The target is the phosphocarrier protein HPr from Eubacteriales.

Target sequence: MKQFSYTIKAAHGIHAIPAALLAQEANKYDSFISIIKSSIETDMARPVKVMAMSIKQGDTVTIHIEGEDEDLAAMELEAFFRRWL

Starting binder: SEKPTRQIERILPRIPNIYLNYLKDNAGDPAGALERARGYFDELTRMVQYMVDVVMLAEKAGPGLQRKYDELLDRLIDETNAYVDKVDRALSQ

Backbone model:
């Protein structure tokens, strides 16, 4: 199991474009990947559900990754957040 | 039966594909390219967010309103696909 937290810097938070890009990134791995805000856990591969979380600039989220390729997935997802969010 | 959120999720991959291809085509000045296309991506974002909001409202609605929400969502899906086509054509050069 891998886990990291990230505070959103993107001015518009996790809207349609980053939600869709996150889902595409998550689907590359065999691990189960979820995003957590305020104890609400959502499958990152479900971008409409992620949009419904209403994640805004300044919100802190926790990413949970569990599976065979969790080390690689965690490394790549953390880089993704720093690049786009 | 298929949930409305899954219907929207079939449209969504088209948007990042257009976005990423546009950035690749304009790699020499990606910030300038995004500024030129900002109106298109802002409207796509607004249209998808509106559909998500409608789906969430429809899930709260009683059965007497379900047909009206289904008809609205079908129209919004069609309108969003058409606008995605327009943006794709405009940005693909």
């Amino acid at each position: 199991m891998k886990q990291f937290s990230y505070t959103i810097k993107a001015a518009h938070g996790i809207h349609a474009i980053p939600a869709a890009l996150l889902a595409q990134e998550a689907n590359k791995y065999d691990s189960f990947i979820s995003i957590i805000k305020s104890s609400i856990e959502t499958d990152m591969a479900r971008p409409v559900k992620v949009m419904a979380m209403s994640i805004k600039q300044g919100d802190t989220v926790t990413i949970h990754i569990e599976g065979e390729d969790e080390d690689l997935a965690a490394m790549e997802l953390e880089a993704f957040f720093r690049r786009w969010l | 039966s298929e949930k409305p959120t899954r219907q929207i999720e079939r449209i969504l991959p088209r948007i990042p594909n257009i976005y990423l291809n546009y950035l690749k085509d304009n790699a020499g000045d990606p910030a300038g390219a995004l500024e030129r296309a900002r109106g298109y991506f802002d409207e796509l974002t607004r249209m998808v967010q509106y559909m998500v909001d409608v789906v969430m409202l429809a899930e709260k609605a009683g059965p007497g309103l379900q047909r009206k929400y289904d008809e609205l969502l079908d129209r919004l899906i069609d309108e969003t696909n058409a606008y995605v086509d327009k943006v794709d054509r405009a940005l693909s050069q």

Every structure and binding outcome here comes from computation, with no experimental measurement behind it.

## Mutant 1: Glu9

With p.Glu9Lys, in the binder's first helix, predicted binding weakens. We are reversing a charge, but neither version settles reliably on the target, so we have no trustworthy contacts to explain the drop. The starting design stays as our reference, the best design so far.

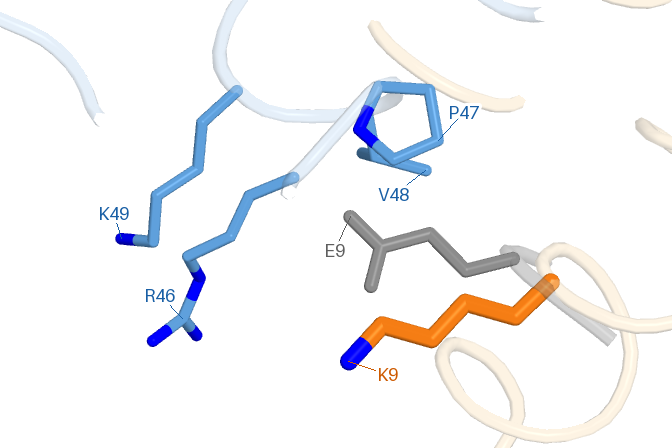
The p.Glu9Lys site, with the old side chain gray, the new one orange, and target residues Arg46, Pro47, Val48 and Lys49 blue. Throughout, dashed lines are the polar contacts of just the one model drawn; the description keeps to bonds found in a majority of the models.

## Mutant 2: Val54

If we make p.Val54Ile, in the second helix, the mutant is expected to roughly match the reference as a binder. Isoleucine adds a little bulk but finds no lasting partner on the target. We keep valine.

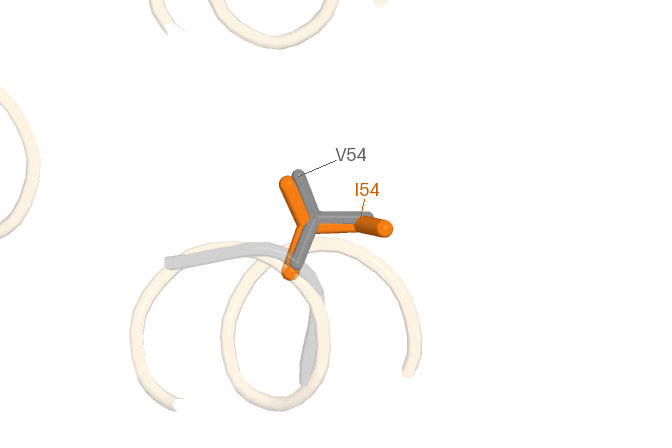
The p.Val54Ile site, with no target residue near enough to draw.

## Mutant 3: Val48

As a result of p.Val48Ile, in the binder's second helix, predicted affinity is essentially neither gained nor lost. The binder's placement is uncertain before and after, so contacts tell us nothing. The reference stands.

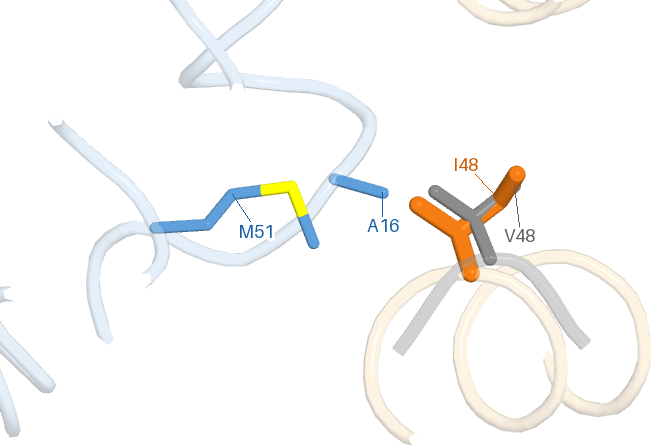
The p.Val48Ile site, with target residues Ala16 and Met51.

## Mutant 4: Pro16

When p.Pro16Gly is introduced into the first helix, modelled binding improves greatly. We now get a defined complex, with the binder's Gly16 just grazing the target's Ala20, Leu21 and Gln24.

Glycine has no side chain to offer, so the benefit probably comes from removing proline. Its ring may crowd the target's helix, or distort the binder's own, since proline cannot donate a backbone hydrogen bond. This mutant becomes the reference.

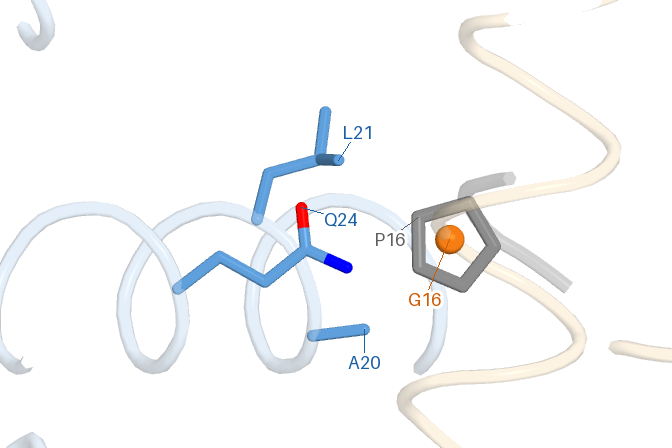
The p.Pro16Gly site, with target residues Ala20, Leu21 and Gln24.

## Mutant 5: Pro4

With p.Pro4Ala, near the start of the first helix, predicted binding improves. Neither residue keeps in touch with the target, so the contacts don't explain it. Alanine favors helices and may steady this end of the binder. We carry it forward.

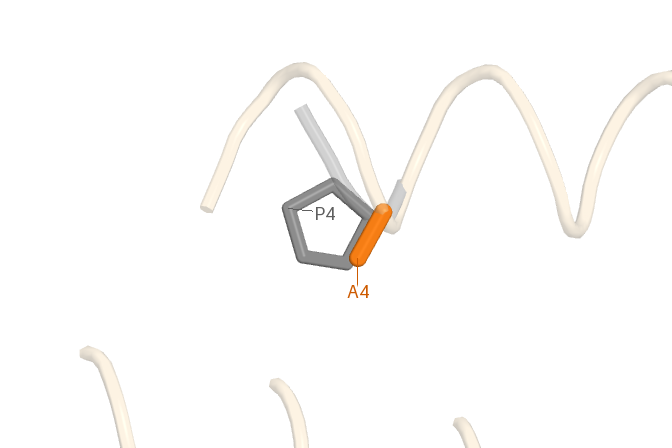
The p.Pro4Ala site, with no target residue within drawing range.

## Mutant 6: Met56

If p.Met56Gln goes ahead, the reference is about matched in computed binding. Both side chains reach from the second helix to rest on the target's Ala52, which suggests that this contact tolerates a polar tip. The reference is unchanged.

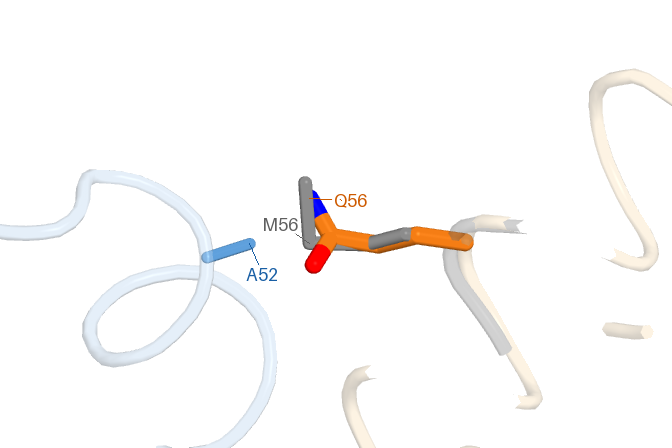
The p.Met56Gln site, with target residue Ala52.

## Mutant 7: Thr5, Glu9, Ile15 and Leu20

As a result of p.Thr5Val + p.Glu9Ala + p.Ile15Val + p.Leu20Gln, all in the first helix, a great deal of predicted affinity is lost.

Consider what the binder's Glu9 does in the reference. It lies against the target's Arg46, Pro47 and Val48, forms a salt bridge with that arginine, and hydrogen-bonds to that valine's backbone. Alanine has no carboxylate and only brushes the valine.

The binder's position 5 also loosens against target Val48, position 20 keeps target Leu21 but loses Trp84, and position 15 still skims target Ile17. Elsewhere, binder Glu2 loses its salt bridge to target Arg46, though binder Arg6 no longer sits near that like charge. Losing the glutamate is a plausible cause, but we can't separate the mutations. We keep none.

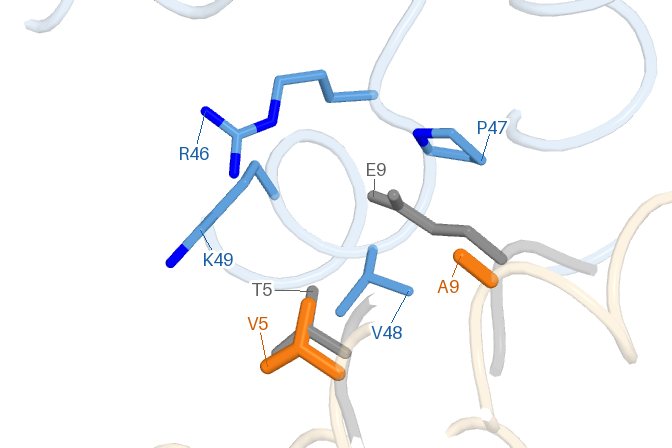
The p.Glu9Ala and p.Thr5Val sites, with target residues Arg46, Pro47, Val48 and Lys49.

## Mutant 8: Glu9, Pro13, Leu20 and Glu59

When p.Glu9Lys + p.Pro13Val + p.Leu20Ile + p.Glu59Arg enter the reference, predicted binding declines. Binder Lys9 retains only target Pro47, without the salt bridge or backbone hydrogen bond, and a positive charge presumably suits the neighborhood of target Arg46 poorly. Binder Ile20 holds target Leu21 but drops Trp84. Binder Val13 and, on the second helix, Arg59 merely graze the target's Gln24 and Lys49, respectively.

The binder's Leu12 gains target Val48 and Met51, while its Glu2 and Phe41 lose target Arg46 and Ile17. No single mutation can take the blame, and the reference stays.

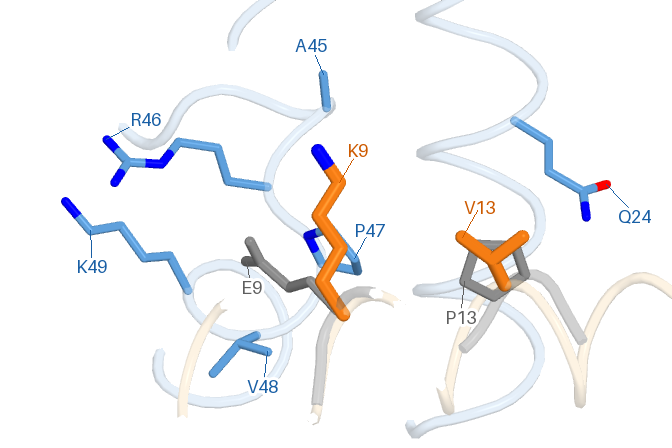
The p.Glu9Lys and p.Pro13Val sites, with target residues including Gln24, Arg46, Pro47 and Val48.

## Mutant 9: Pro13, Met47, Met56 and Lys68

With p.Pro13Ala + p.Met47Arg + p.Met56Gln + p.Lys68Arg, modelled binding improves by a wide margin. Ala13, in the binder's first helix, now lightly meets target Gln24, and Gln56 keeps the contact with target Ala52. Binder positions 47 and 68, in the second and third helices, stay off the interface. Elsewhere, the binder's Leu12 gains target Met51 and its Thr45 gains target Ala16, while its Phe41 leaves target Ile17.

Perhaps removing another proline lets the first helix seat better. But only p.Met56Gln has been tested alone, with little effect, so the credit belongs to the set. This is our new reference.

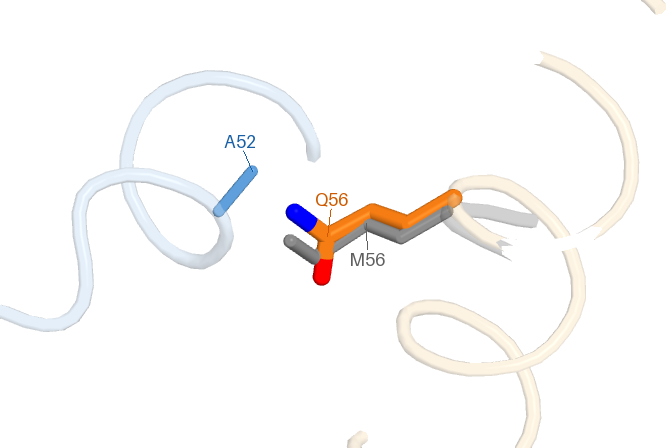
The p.Met56Gln site in this mutant, with target residue Ala52.

## Mutant 10: Ala13, Tyr19, Thr45 and Asp70

If we make p.Ala13Glu + p.Tyr19Leu + p.Thr45Asp + p.Asp70Asn, the reference is predicted to remain the better binder. Yet we gain hydrogen bonds. Binder Glu13 forms one involving backbone with target Gln24. Asp45, on the binder's second helix, bonds to target His15 and the backbone of Ala16 and Ile17. Position 70, on the third helix, remains out of contact.

What we lose is hydrophobic packing. Binder Tyr19 spans the target's Ile17, Leu21 and Trp84, whereas leucine reaches only Leu21, and binder Leu12 slips off target Met51. Those losses may outweigh the new bonds, particularly as carboxylates are costly to take out of water. We leave this set behind.

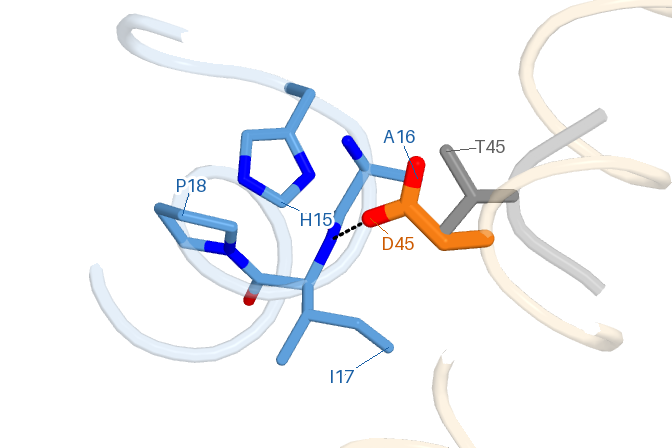
The p.Thr45Asp site, with target residues His15, Ala16, Ile17 and Pro18.

## Mutant 11: Thr45

As a result of p.Thr45Ser, computed affinity hardly moves. Threonine sits against the target's His15 and Ala16, while serine only skims them and Ile17. Threonine's methyl group apparently contributes little, but the reference retains it.

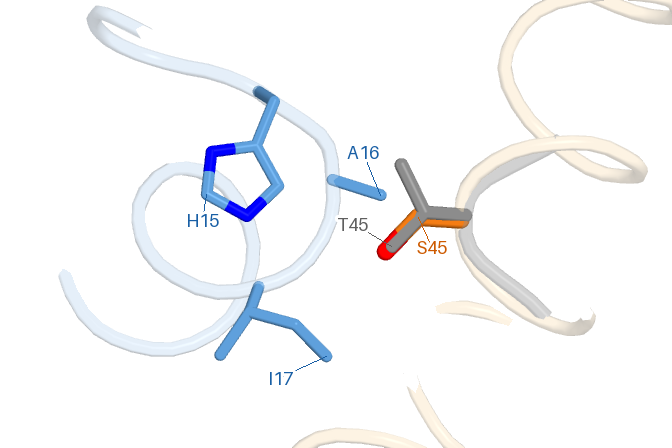
The p.Thr45Ser site, with target residues His15, Ala16 and Ile17.

## Mutant 12: Ile15

When p.Ile15Leu is introduced into the first helix, predicted binding holds steady. Isoleucine scarcely reaches target Ile17, whereas leucine nestles against both it and Ala16. The binder's Leu20 and Phe41 also pick up target Trp84 and Ile17, respectively, while its Thr45 loses target Ala16. The added contacts bring no clear advantage, so isoleucine stays.

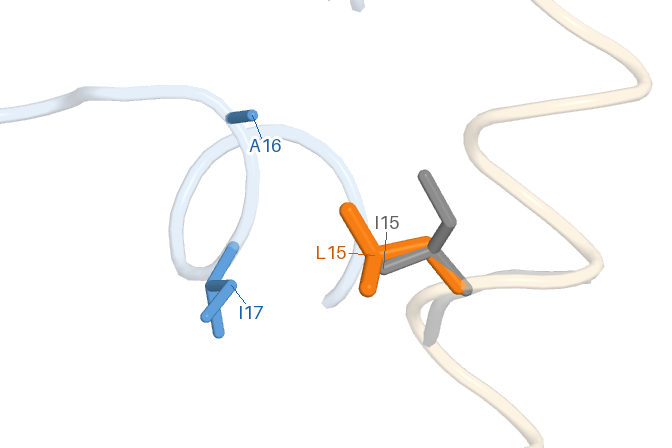
The p.Ile15Leu site, with target residues Ala16 and Ile17.

## Mutant 13: Leu12

With p.Leu12Phe, in the first helix, modelled binding weakens. Leucine fits among the target's Ala16, Ala20, Pro47 and Met51. Phenylalanine keeps these and adds target Val48, but binder Glu9 loses its hydrogen bond to that valine's backbone, and binder Arg6 comes away from target Arg46. The larger ring may be wedging the neighboring surfaces apart. We keep leucine.

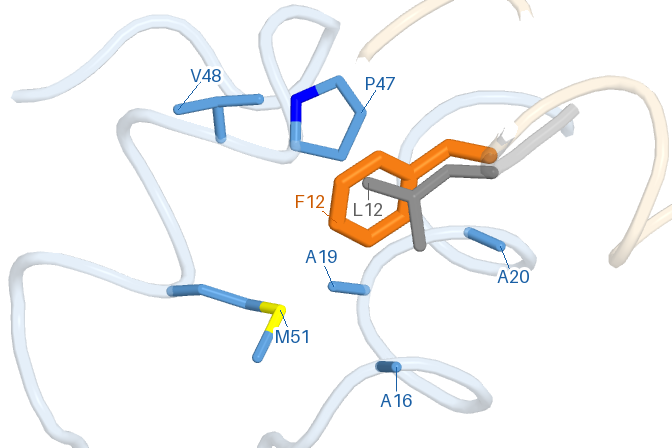
The p.Leu12Phe site, with target residues including Ala16, Ala20, Pro47, Val48 and Met51.

## Mutant 14: Leu20

If p.Leu20Ile goes ahead on its own, we expect binding about equal to the reference's. Both isomers lean from the first helix onto target Leu21, so either hydrophobic shape seems to serve. Leucine remains.

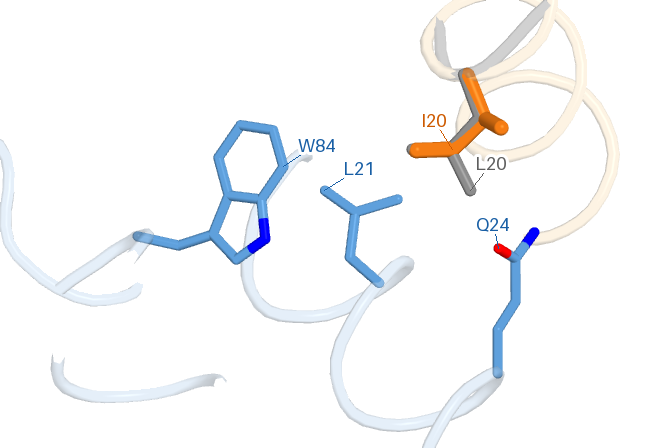
The p.Leu20Ile site, with target residues Leu21, Gln24 and Trp84.

## Mutant 15: Gln49

As a result of p.Gln49Arg, in the second helix, predicted affinity shows no real gain or loss. Glutamine lies against target Met51, while arginine hydrogen-bonds to its backbone instead. That looks like an even trade, and we don't adopt it.

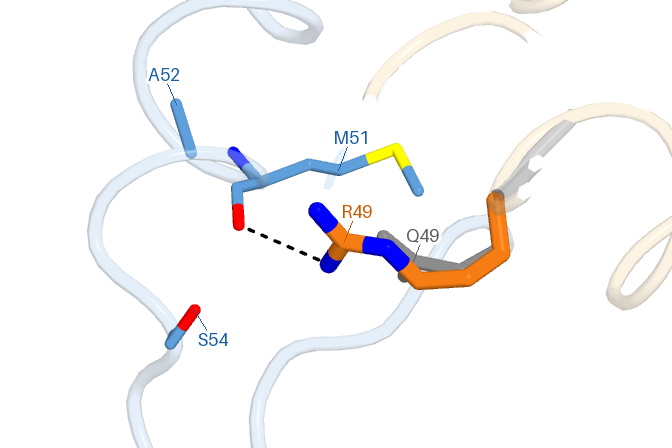
The p.Gln49Arg site, with target residues Met51, Ala52 and Ser54.

## Mutant 16: Tyr19

When p.Tyr19Arg is introduced into the first helix, computed binding declines sharply. Tyrosine covers the target's Ile17, Leu21 and Trp84, and arginine holds only Leu21. The damage spreads along the binder: Leu12 loses target Met51, Leu20 loses target Leu21, and Leu23 loses target Trp84.

A flexible, charged side chain is probably a poor substitute for a broad ring on this hydrophobic patch. We keep tyrosine.

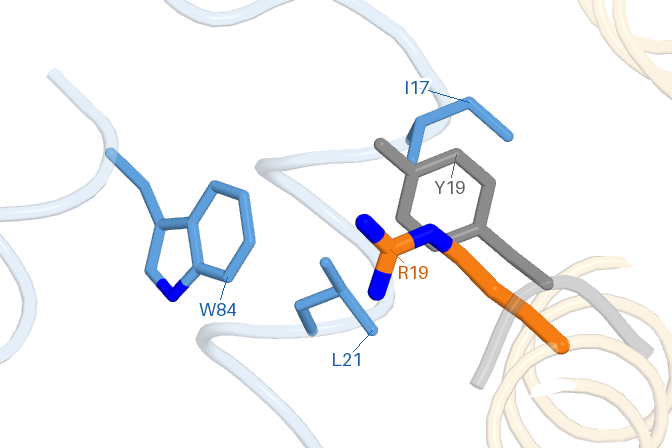
The p.Tyr19Arg site, with target residues Ile17, Leu21 and Trp84.

## Mutant 17: Leu12, Tyr19, Leu23 and Glu59

With p.Leu12Ile + p.Tyr19Leu + p.Leu23Arg + p.Glu59Val, predicted binding weakens severely. Binder Ile12 keeps the target's Ala20 and Pro47 but loses Ala16 and Met51, and binder Leu19 only brushes target Ile17. Binder Arg23 still rests on target Trp84, but brings a positive charge close to target Arg83. Position 59 makes no consistent contact either way.

On the second helix, the binder's Thr45 and Gln49 also let go of target Ala16 and Met51. Poorer packing and charge repulsion may both contribute, in shares we can't tell. The reference stands.

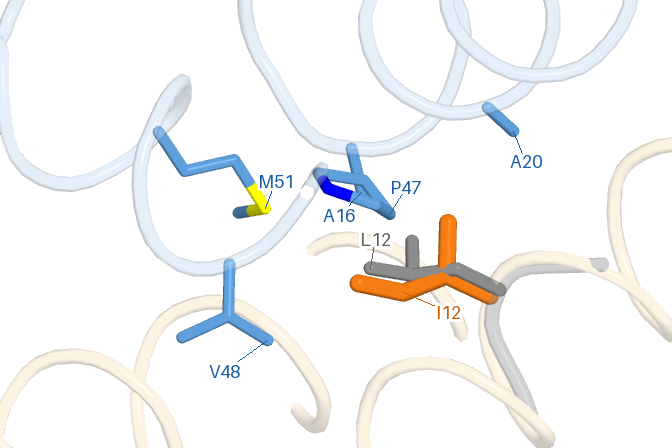
The p.Leu12Ile site, with target residues Ala16, Ala20, Pro47, Val48 and Met51.

## Mutant 18: Tyr19

If we make p.Tyr19Phe, the mutant is predicted to bind about as well as the reference. Phenylalanine covers the target's Ile17, Leu21 and Trp84 just as tyrosine does. Alongside the leucine and arginine mutants, this suggests that the ring matters and the hydroxyl is dispensable. Tyrosine stays.

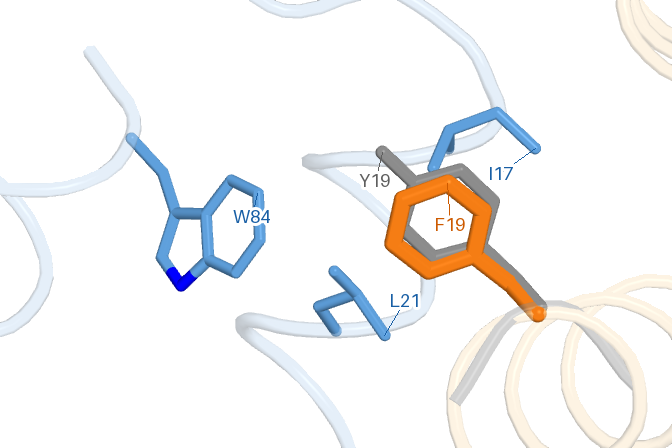
The p.Tyr19Phe site, with target residues Ile17, Leu21 and Trp84.

## What the predictions favor

Our overall best is mutant 9, which carries p.Pro4Ala + p.Pro13Ala + p.Pro16Gly + p.Met47Arg + p.Met56Gln + p.Lys68Arg relative to the start. Its interface is confidently modelled, and its predicted binding is far better than the starting design's.

Final binder: SEKATRQIERILARIGNIYLNYLKDNAGDPAGALERARGYFDELTRRVQYMVDVVQLAEKAGPGLQRRYDELLDRLIDETNAYVDKVDRALSQ

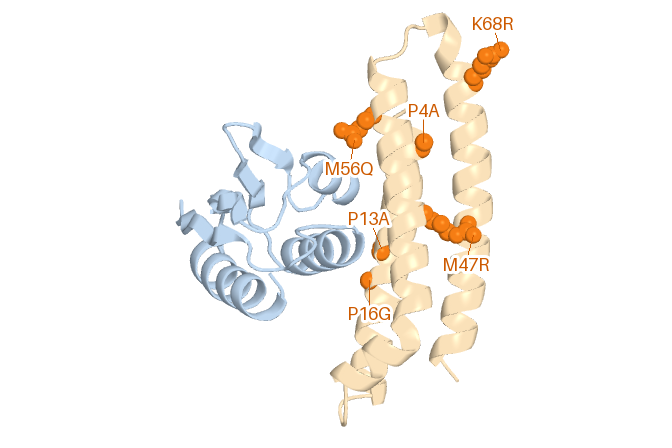
The whole final complex, with the target pale blue, the binder pale orange, and side chains that differ from the start as orange spheres.

So what does HPr want from a binder? The predictions favor a first helix without prolines at positions 4, 13 and 16. Every improvement removes one, although the change at 13 is never isolated.

Along that helix, they favor glutamate at 9, pairing with target Arg46 and the backbone of target Val48, with binder Glu2 also meeting that arginine. They favor leucine at 12, among the target's Ala16, Ala20, Pro47 and Met51, and an aromatic ring at 19, across the target's Ile17, Leu21 and Trp84. Hydrophobic side chains at binder positions 20 and 23 complete that patch, and binder Asn17 hydrogen-bonds to target Gln24.

The second helix adds support, with the binder's Val48 and Val52 against target Met51. It tolerates serine at 45, arginine at 49, and methionine or glutamine at 56.

The predictions argue against lysine at 9, phenylalanine at 12 and, especially, arginine at 19. Alanine at 9, isoleucine at 12, leucine at 19 and arginine at 23 are suspect too, though seen only in combinations. And they favor preserving the central contacts over adding new ones at their expense.